Researcher: The target is a putative pre-16S rRNA nuclease from bacteria.

Target sequence: MGRALAIDYGRKRCGVAVTDPARIIASPLLTVPSGELEAFLREYIPQENVTDVIIGYPVTMNNLPSESVKYIDPFIARFRKIFPEIPLHLADERFTSQMALQTMIEGGVSKSGRRDKGMADRISASIILQSWLTGRENKNRN

Starting antibody Fv: VH: QVQLVQSGAEVKKPGASVKVSCKASGYTFKFFAAHWVRQAPGQGLEWMGYIYAVDGEIKYNEKFKGKATMTSDTSASTAYMELSSLRSDDTAVYYCARSSSHSLFYMAYWGQGTTVTVSS VL: DIVMTQSPSTLSASVGDRVTITCKASQSIIRHLAWYQQKPGKAPKLLISDASTLESGVPSRFSGSGSGTEFTLTISSLQPDDFATYFCQQDFLMIATFGQGTKLEIK

Predicted structure:
């Protein structure tokens, strides 16, 4: 079974999380400058047998495009050209930053540690990925 | 194949400094964090921190802030750790490590270790 | 801070024995736990990730279990090559913390 990989795509930097090969657990992997993301994926995806990619997508309450869509949509189009065989799933990210902060608070991360933007981005990507795994598990059980 | 080769053993006097190197091969160095782990004689493992070359991120275990300075040279695929103001209780083996392919902190790839001995 | 406590600190056993080493976390780490083996003078070797996932090249007599706060490493039939020190390690919330180690000695 191939790994699943999630991206919390940002204007300047992206958080990345991946699963184990059995897709039991999502773990934060790295934070990468947005301009370096393609180079990382071109190496990582074939090397680690990634077979599904999930990207956080900003869906407003009224379905209007958010400002960040201007940066995410070009990446989605490029990803589909580079990796046409790999499904790219869009995931609701409306609450992932709040959940990442709460996760750090519950884990005892100091106030100064919670200002670590790289940590927050990676945790947000892990939350996106875990939510996607849970959603597929519930679908399969039905 | 992933390989980490560290610099040789060092003997230092109290008050000196030492810089340990870790040359990586078999992967794109800037995309993975280089970790440092300490093991004092007869003791367990202590995570010291990591450096992440792609964005210049450095994270220290609070215990080692001010003692350790982590740097890297991406063109040489080499991580460095400098220990300052050495004391006898800094005597330890210092390992560099790279994470496994799916978690930042599961250390699947280790250097051979560098013994630093601090004695008067 | 998350504290990782292993038991026992030292374990004596014979070849062929079933051996269990326990690791407790001071708070839930879900399944964010790894096990390492270290032989004298050598770097640690990652055996198990995510509480139960056996790393490539690790003999099937090694297994891991647990979630939340309590985890076990089991060696089903001890071999001469298994006498070493074993460490657990958590990575929950981007902080690495090792247990103090369990030395597995020949009886």
């Amino acid at each position: 079974m191939g790994r699943a990989l999630a991206i919390d795509y940002g204007r300047k930097r992206c958080g990345v999380a991946v699963t184990d090969p059995a897709r039991i657990i999502a773990s934060p992997l790295l934070t990468v400058p947005s301009g370096e993301l393609e180079a990382f994926l071109r190496e990582y995806i074939p090397q680690e047998n990634v077979t599904d990619v999930i990207i956080g997508y900003p869906v407003t309450m009224n379905n209007l495009p958010s400002e960040s869509v201007k940066y995410i949509d070009p990446f989605i189009a490029r990803f589909r050209k580079i990796f046409p065989e790999i499904p790219l799933h869009l995931a609701d990210e409306r609450f992932t930053s709040q959940m990442a902060l709460q996760t750090m608070i519950e884990g005892g991360v100091s106030k100064s540690g919670r200002r670590d933007k790289g940590m927050a981005d990676r945790i947000s990507a892990s939350i996106i990925l875990q939510s996607w795994l849970t959603g597929r598990e519930n679908k399969n059980r039905n | 194949q992933v390989q980490l080769v560290q610099s040789g053993a060092e003997v230092k006097k109290p008050g000196a400094s030492v810089k340990v190197s870790c040359k990586a091969s078999g992967y794109t160095f800037k995309f993975f964090a280089a970790h440092w782990v300490r093991q004092a004689p007869g003791q367990g493992l202590e995570w010291m921190g990591y450096i992440y070359a792609v964005d210049g991120e450095i994270k220290y275990n609070e215990k080692f802030k001010g003692k350790a300075t982590m740097t890297s040279d991406t063109s040489a695929s080499t991580a460095y750790m400098e220990l300052s103001s050495l004391r006898s209780d800094d005597t330890a083996v210092y390992y560099c490590a790279r994470s496994s392919s799916h978690s930042l902190f599961y250390m699947a790839y280790w250097g051979q270790g560098t013994t630093v001995t601090v004695s008067s | 801070d998350i504290v990782m406590t292993q038991s026992p600190s030292t374990l004596s056993a014979s070849v062929g024995d079933r051996v269990t080493i326990t690791c407790k976390a001071s708070q839930s780490i879900i399944r964010h736990l790894a096990w390492y083996q270290q032989k004298p003078g050598k770097a640690p070797k990652l055996l198990i990730s995510d509480a139960s996932t056996l790393e490539s090249g690790v003999p099937s007599r090694f297994s891991g279990s647990g979630s939340g706060t309590e985890f076990t490493l089991t060696i089903s039939s001890l071999q001469p090559d298994d006498f070493a020190t074993y460490f657990c390690q958590q990575d929950f919330l981007m902080i690495a913390t090792f247990g103090q180690g369990t030395k597995l000695e020949i009886k």

Modeller: Every structure and binding effect discussed here is computed, and none is measured.

Researcher: Numbering sequentially along each chain, the first variant is heavy Phe31Leu, in CDR-H1. What happens?

Modeller: The predicted effect is strongly negative. Heavy Phe31 rests against Ala39 and Phe40 on a target helix, whereas with leucine the antibody cannot be placed reliably. Leucine is still hydrophobic, so the loss may reflect a need for the broad, flat ring.

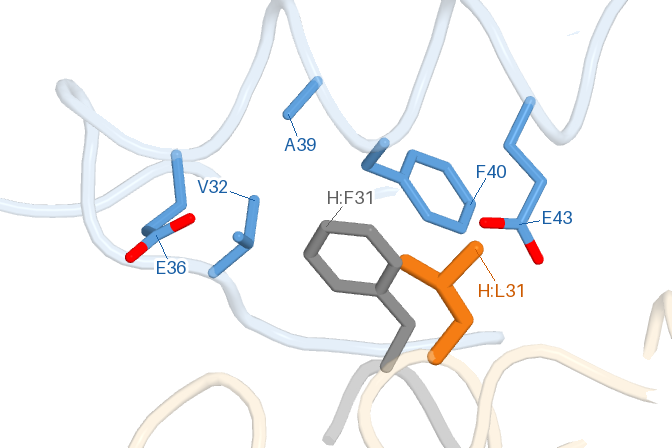
Heavy Phe31Leu is overlaid on the earlier pose near target Ala39 and Phe40, with the old side chain gray, the new one orange and target residues blue. Dashes in these pictures mark polar contacts in a single prediction; a bond that most other predictions lack is treated as absent in the text.

Researcher: What about heavy Ser103Gln, in CDR-H3?

Modeller: Predicted binding is about the same. Serine only grazes target Ser27, Pro28 and Leu29, and glutamine stays just as peripheral. The backbone hydrogen bond from heavy Leu104 to target Pro28 disappears, as does the contact of light Leu93 with target Thr103, at no evident cost. The starting design remains the parent sequence, meaning the best so far, from which the next variant is made.

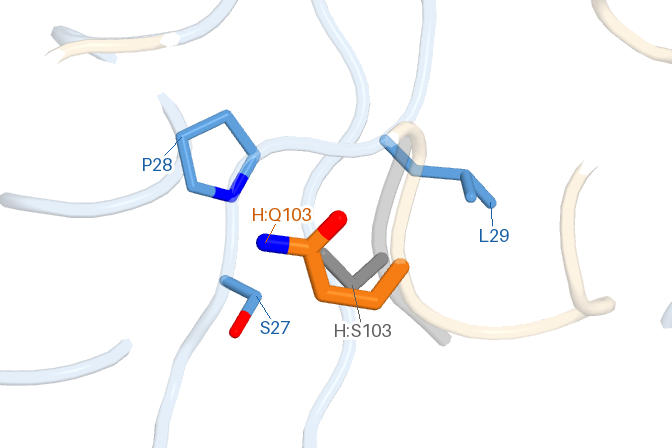
Heavy Ser103Gln is shown beside target Ser27, Pro28 and Leu29.

Researcher: And the neighbouring replacement, heavy Leu104Phe?

Modeller: It is predicted to impair binding severely. Leucine's backbone forms a hydrogen bond with that of target Pro28, but the phenylalanine variant has no dependable binding arrangement. A rigid ring may be hard to fit where the two backbones come so close.

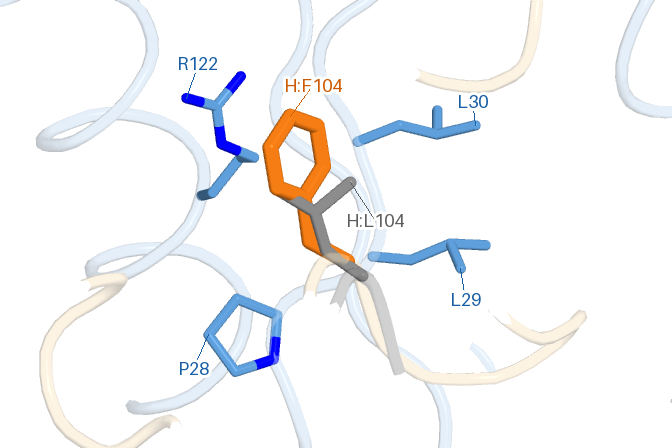
Heavy Leu104Phe appears with target Pro28, Leu29, Leu30 and Arg122.

Researcher: How does heavy Phe31Thr fare?

Modeller: Predicted binding is far weaker. The ring that lies on target Ala39 and Phe40 gives way to a small polar side chain, and the antibody's position becomes uncertain. Together with leucine, this suggests that the helix surface favors a large aromatic partner.

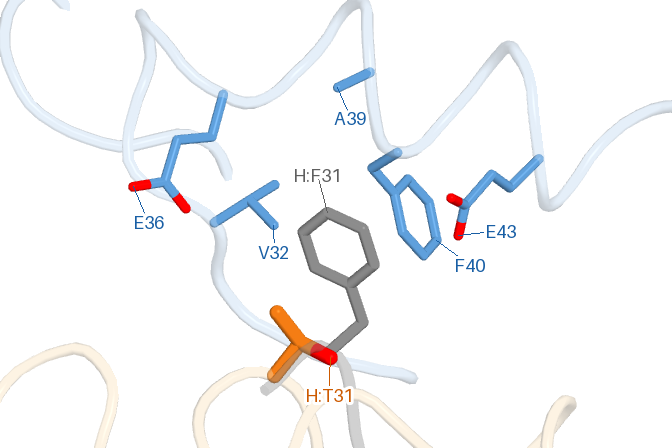
Heavy Phe31Thr is drawn near target Glu36, Ala39, Phe40 and Glu43.

Researcher: What does light Met94Gln do in CDR-L3?

Modeller: It is predicted to improve binding. Methionine sits against target Pro28, Met119 and Arg122. Glutamine keeps the Met119 and Arg122 contacts and adds a hydrogen bond to the arginine, a natural donor for its amide oxygen. Heavy His102 also gains contact with target Thr19 and hydrogen bonds to target Ser27 and the Asp20 backbone, so the benefit may arise at either site. This variant becomes the parent sequence.

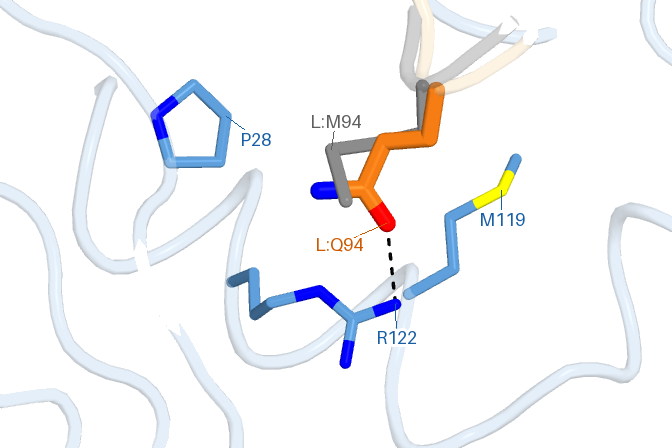
Light Met94Gln is shown with target Pro28, Met119 and Arg122.

Researcher: On that background, what is the effect of heavy Leu104Met?

Modeller: It is predicted to be harmless, with no clear gain, and is not kept. In this parent sequence, leucine only brushes target Pro28, Leu29 and Arg122. Methionine makes the backbone hydrogen bond to Pro28 and leans on Arg122, while light Gln94 gains contact with target Pro28 and a hydrogen bond to the Met119 backbone. A flexible chain seems to fit, though the added contacts bring no advantage.

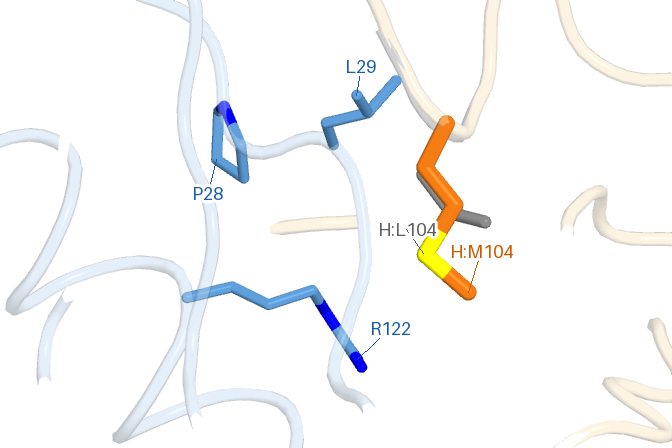
Heavy Leu104Met appears beside target Pro28, Leu29 and Arg122.

Researcher: And heavy Leu104Phe, now with light Gln94 present?

Modeller: The predicted effect is again strongly negative. Leucine lies loosely by target Pro28, Leu29 and Arg122, and with phenylalanine no trustworthy pose emerges. The same result on both backgrounds points to the ring itself as the likely problem.

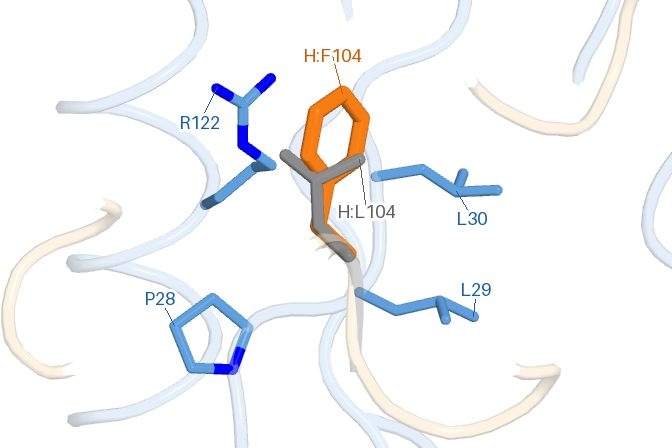
Heavy Leu104Phe is drawn among target Pro28, Leu29, Leu30 and Arg122.

Researcher: What comes of heavy Asp55Ser, in CDR-H2?

Modeller: Predicted binding is stronger. Both residues rest on target Pro33, and heavy His102 loses its hydrogen bond to the target Asp20 backbone, so the contacts do not explain the gain. Removing a negative charge may help, since this loop also approaches target Glu36. Heavy Ser55 joins light Gln94 in the parent sequence.

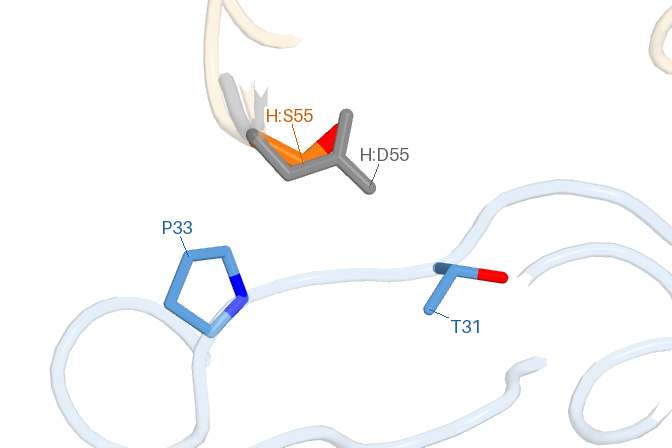
Heavy Asp55Ser is shown next to target Thr31 and Pro33.

Researcher: How about heavy Ser101Pro, in CDR-H3?

Modeller: That is predicted to be harmful. Proline preserves the backbone hydrogen bond to target Tyr44 and still touches target Glu48, but serine's hydrogen bond to Glu48 is gone. Proline has neither a hydroxyl nor a backbone NH to offer the carboxylate, which plausibly explains the loss.

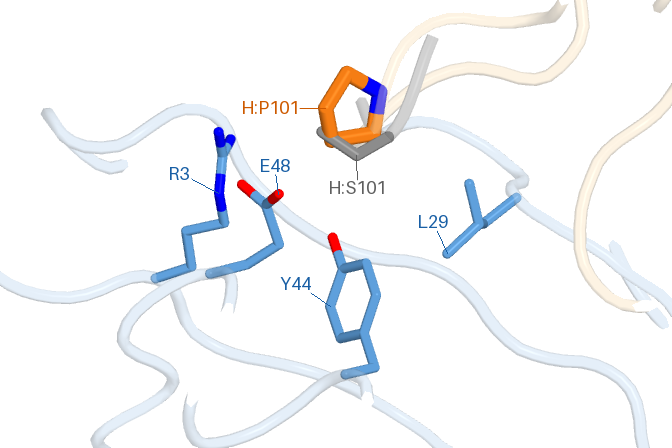
Heavy Ser101Pro appears with target Arg3, Leu29, Tyr44 and Glu48.

Researcher: What is predicted for heavy Leu104Tyr?

Modeller: Predicted binding is much weaker. Leucine here has the backbone hydrogen bond to target Pro28 and lies against Arg122. Tyrosine reaches target Leu29, Leu30 and Arg122, but the Pro28 bond is lost, along with one from heavy Tyr52 to the target Leu29 backbone. The ring probably makes room for itself by shifting the loop.

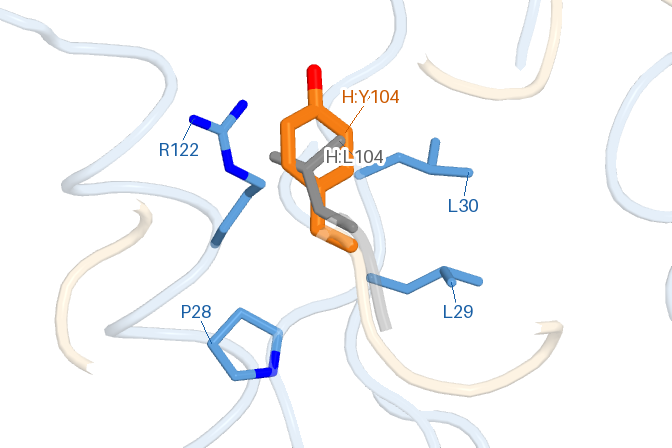
Heavy Leu104Tyr is drawn beside target Pro28, Leu29, Leu30 and Arg122.

Researcher: And light Leu93Gln, in CDR-L3?

Modeller: The predicted effect is neutral. Leucine contacts target Thr103, Gly107 and Val109, while glutamine merely skims Gly107 through Val109. Light Phe92 gains contact with target Gly107, perhaps compensating, and heavy Phe31 loses contact with target Glu43. The parent sequence keeps leucine.

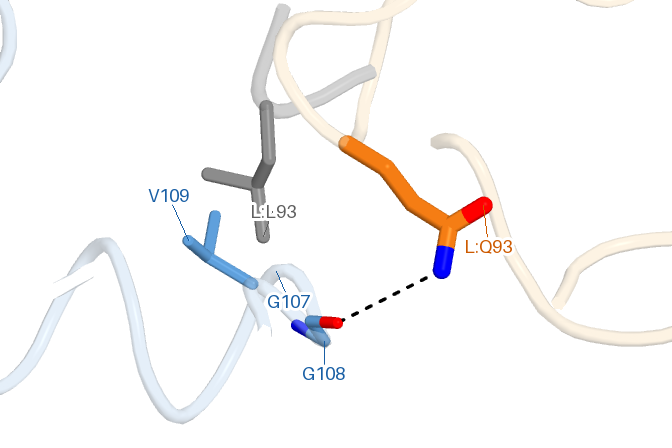
Light Leu93Gln is shown near target Gly107, Gly108 and Val109, with the old binder overlaid on the new pose.

Researcher: What happens with heavy Val54Phe, in CDR-H2?

Modeller: It is predicted to be very harmful. Valine nestles against target Val32, Pro33 and Glu36. Phenylalanine keeps these and adds Leu30, but heavy Phe31 loses target Ala39, and heavy Tyr52 loses its hydrogen bond to the target Leu29 backbone. The extra bulk seems to disturb the fit of its neighbours.

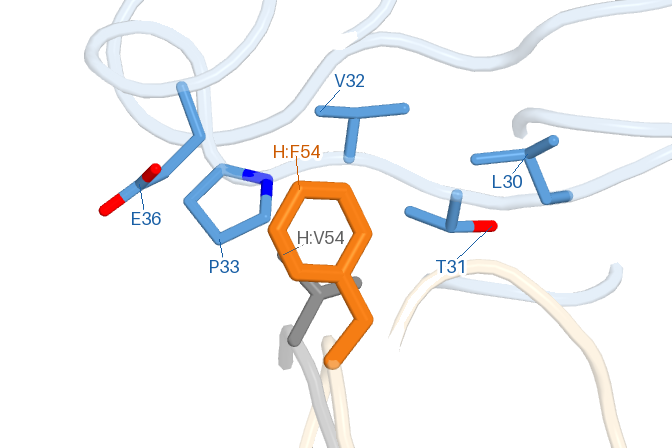
Heavy Val54Phe appears with target Leu30, Val32, Pro33 and Glu36.

Researcher: How does heavy His102Trp, in CDR-H3, compare with the parent sequence?

Modeller: It is predicted to impair binding. Histidine hydrogen-bonds to target Arg3 and touches Asp20. Tryptophan spreads over target Arg3, Asp20 and Ser27 without that bond, while light Arg31 gains contact with target Ile25. This polar patch may prefer histidine, whose ring nitrogen can accept a hydrogen bond as tryptophan's cannot.

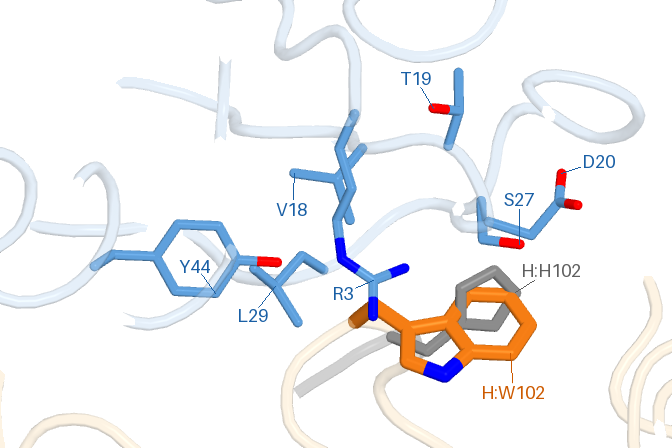
Heavy His102Trp is drawn near target Arg3, Asp20 and Ser27.

Researcher: What about heavy Leu104Ala?

Modeller: Predicted binding is essentially unchanged, so leucine stays. Alanine gives up the contact with target Arg122 but retains the backbone hydrogen bond to target Pro28, and light Gln94 now touches that proline too. With alanine, leucine and methionine all tolerated, avoiding an aromatic ring seems to matter more here than filling space.

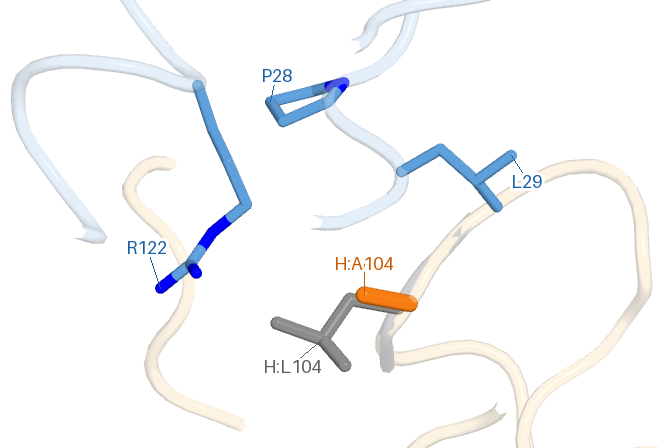
Heavy Leu104Ala is shown with target Pro28, Leu29 and Arg122.

Researcher: And heavy Tyr52Leu, in CDR-H2?

Modeller: The predicted effect is positive. Tyrosine hydrogen-bonds to the target Leu29 backbone and lies on Leu30, whereas leucine makes only glancing contact with target Leu30 and Thr31. Elsewhere, light Leu93 gains target Met104. The local contacts do not account for the improvement, though a smaller residue might let the interface settle better. Heavy Leu52 enters the parent sequence.

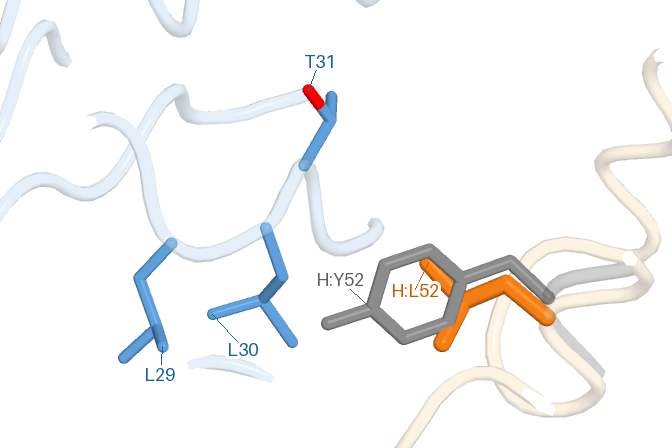
Heavy Tyr52Leu appears beside target Leu29, Leu30 and Thr31.

Researcher: What does light Phe92Tyr do in CDR-L3?

Modeller: It is predicted to be harmless but no better, and is not carried forward. Phenylalanine scarcely reaches target Gly107, and tyrosine has no consistent contact with the target. The added hydroxyl apparently finds no partner there.

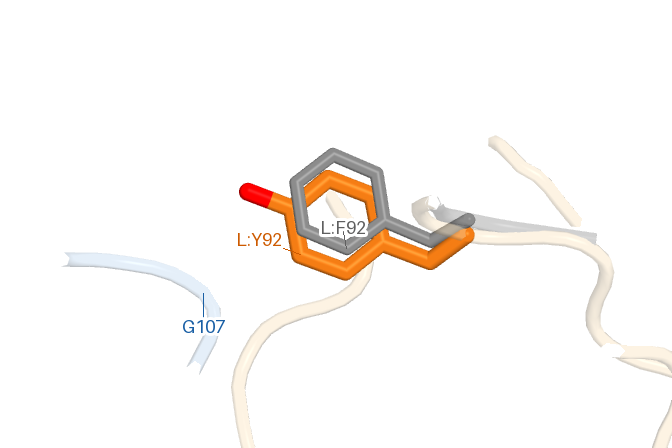
Light Phe92Tyr is drawn with target Gly107.

Researcher: How does light Leu93Thr fare?

Modeller: Predicted binding stays about level, and the parent sequence stands. Leucine covers target Met104, Gly107 and Val109, while threonine keeps only Gly107. Light Gln27 moves its hydrogen bond from the backbone of target Gly107 to that of Glu106. Light Gln94 gains contact with target Ile123 but loses its hydrogen bond to Arg122, which suggests that this bond is not indispensable.

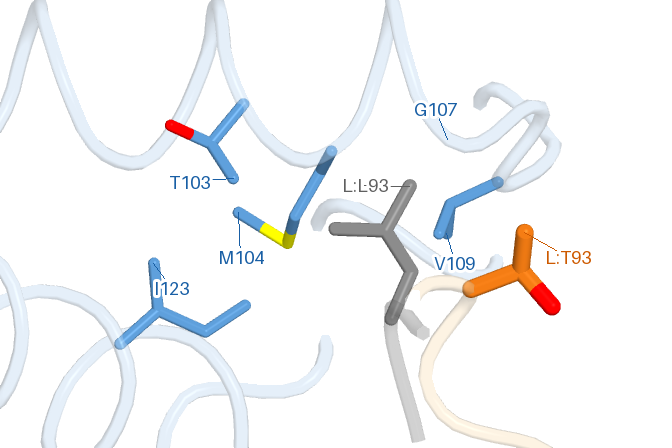
Light Leu93Thr is shown with target Met104, Gly107, Val109 and Ile123.

Researcher: Which design is best overall?

Modeller: The one combining heavy Asp55Ser/Tyr52Leu with light Met94Gln. Its predicted binding is far stronger than that of the starting design, and its interface is modelled with confidence.

Final sequence: VH: QVQLVQSGAEVKKPGASVKVSCKASGYTFKFFAAHWVRQAPGQGLEWMGYILAVSGEIKYNEKFKGKATMTSDTSASTAYMELSSLRSDDTAVYYCARSSSHSLFYMAYWGQGTTVTVSS VL: DIVMTQSPSTLSASVGDRVTITCKASQSIIRHLAWYQQKPGKAPKLLISDASTLESGVPSRFSGSGSGTEFTLTISSLQPDDFATYFCQQDFLQIATFGQGTKLEIK

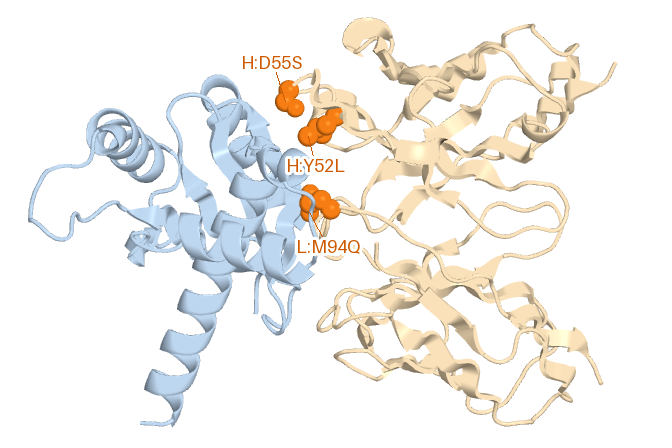
The whole final complex is shown with the target pale blue, the binder pale orange and the side chains that differ from the start as orange spheres.

Researcher: What does this target want from a binder?

Modeller: The predictions favor an aromatic ring at heavy 31 against target Ala39 and Phe40, a hydrogen-bond donor such as serine at heavy 101 for target Glu48, and histidine over tryptophan at heavy 102 near target Asp20 and Ser27. In CDR-H2, facing the target strand from Leu30 to Pro33, they favor modest size and no charge at heavy 52, 54 and 55, supplied by leucine, valine and serine. At light 94, they prefer polar glutamine to methionine beside target Met119 and Arg122.

The modelled interface also has salt bridges from heavy Lys30 to target Glu36 and from heavy Glu57 to target Arg122, plus hydrogen bonds from heavy Thr28 to target Glu43 and from heavy Tyr50 to target Arg122. No variant tests their importance. Heavy 103, light 92 and light 93 tolerate the replacements tried, and heavy 104, whose backbone pairs with target Pro28, accepts alanine, leucine or methionine.

The predictions most strongly disfavor removing the ring at heavy 31 or adding one at heavy 54 or 104, even where the larger side chain touches more of the target.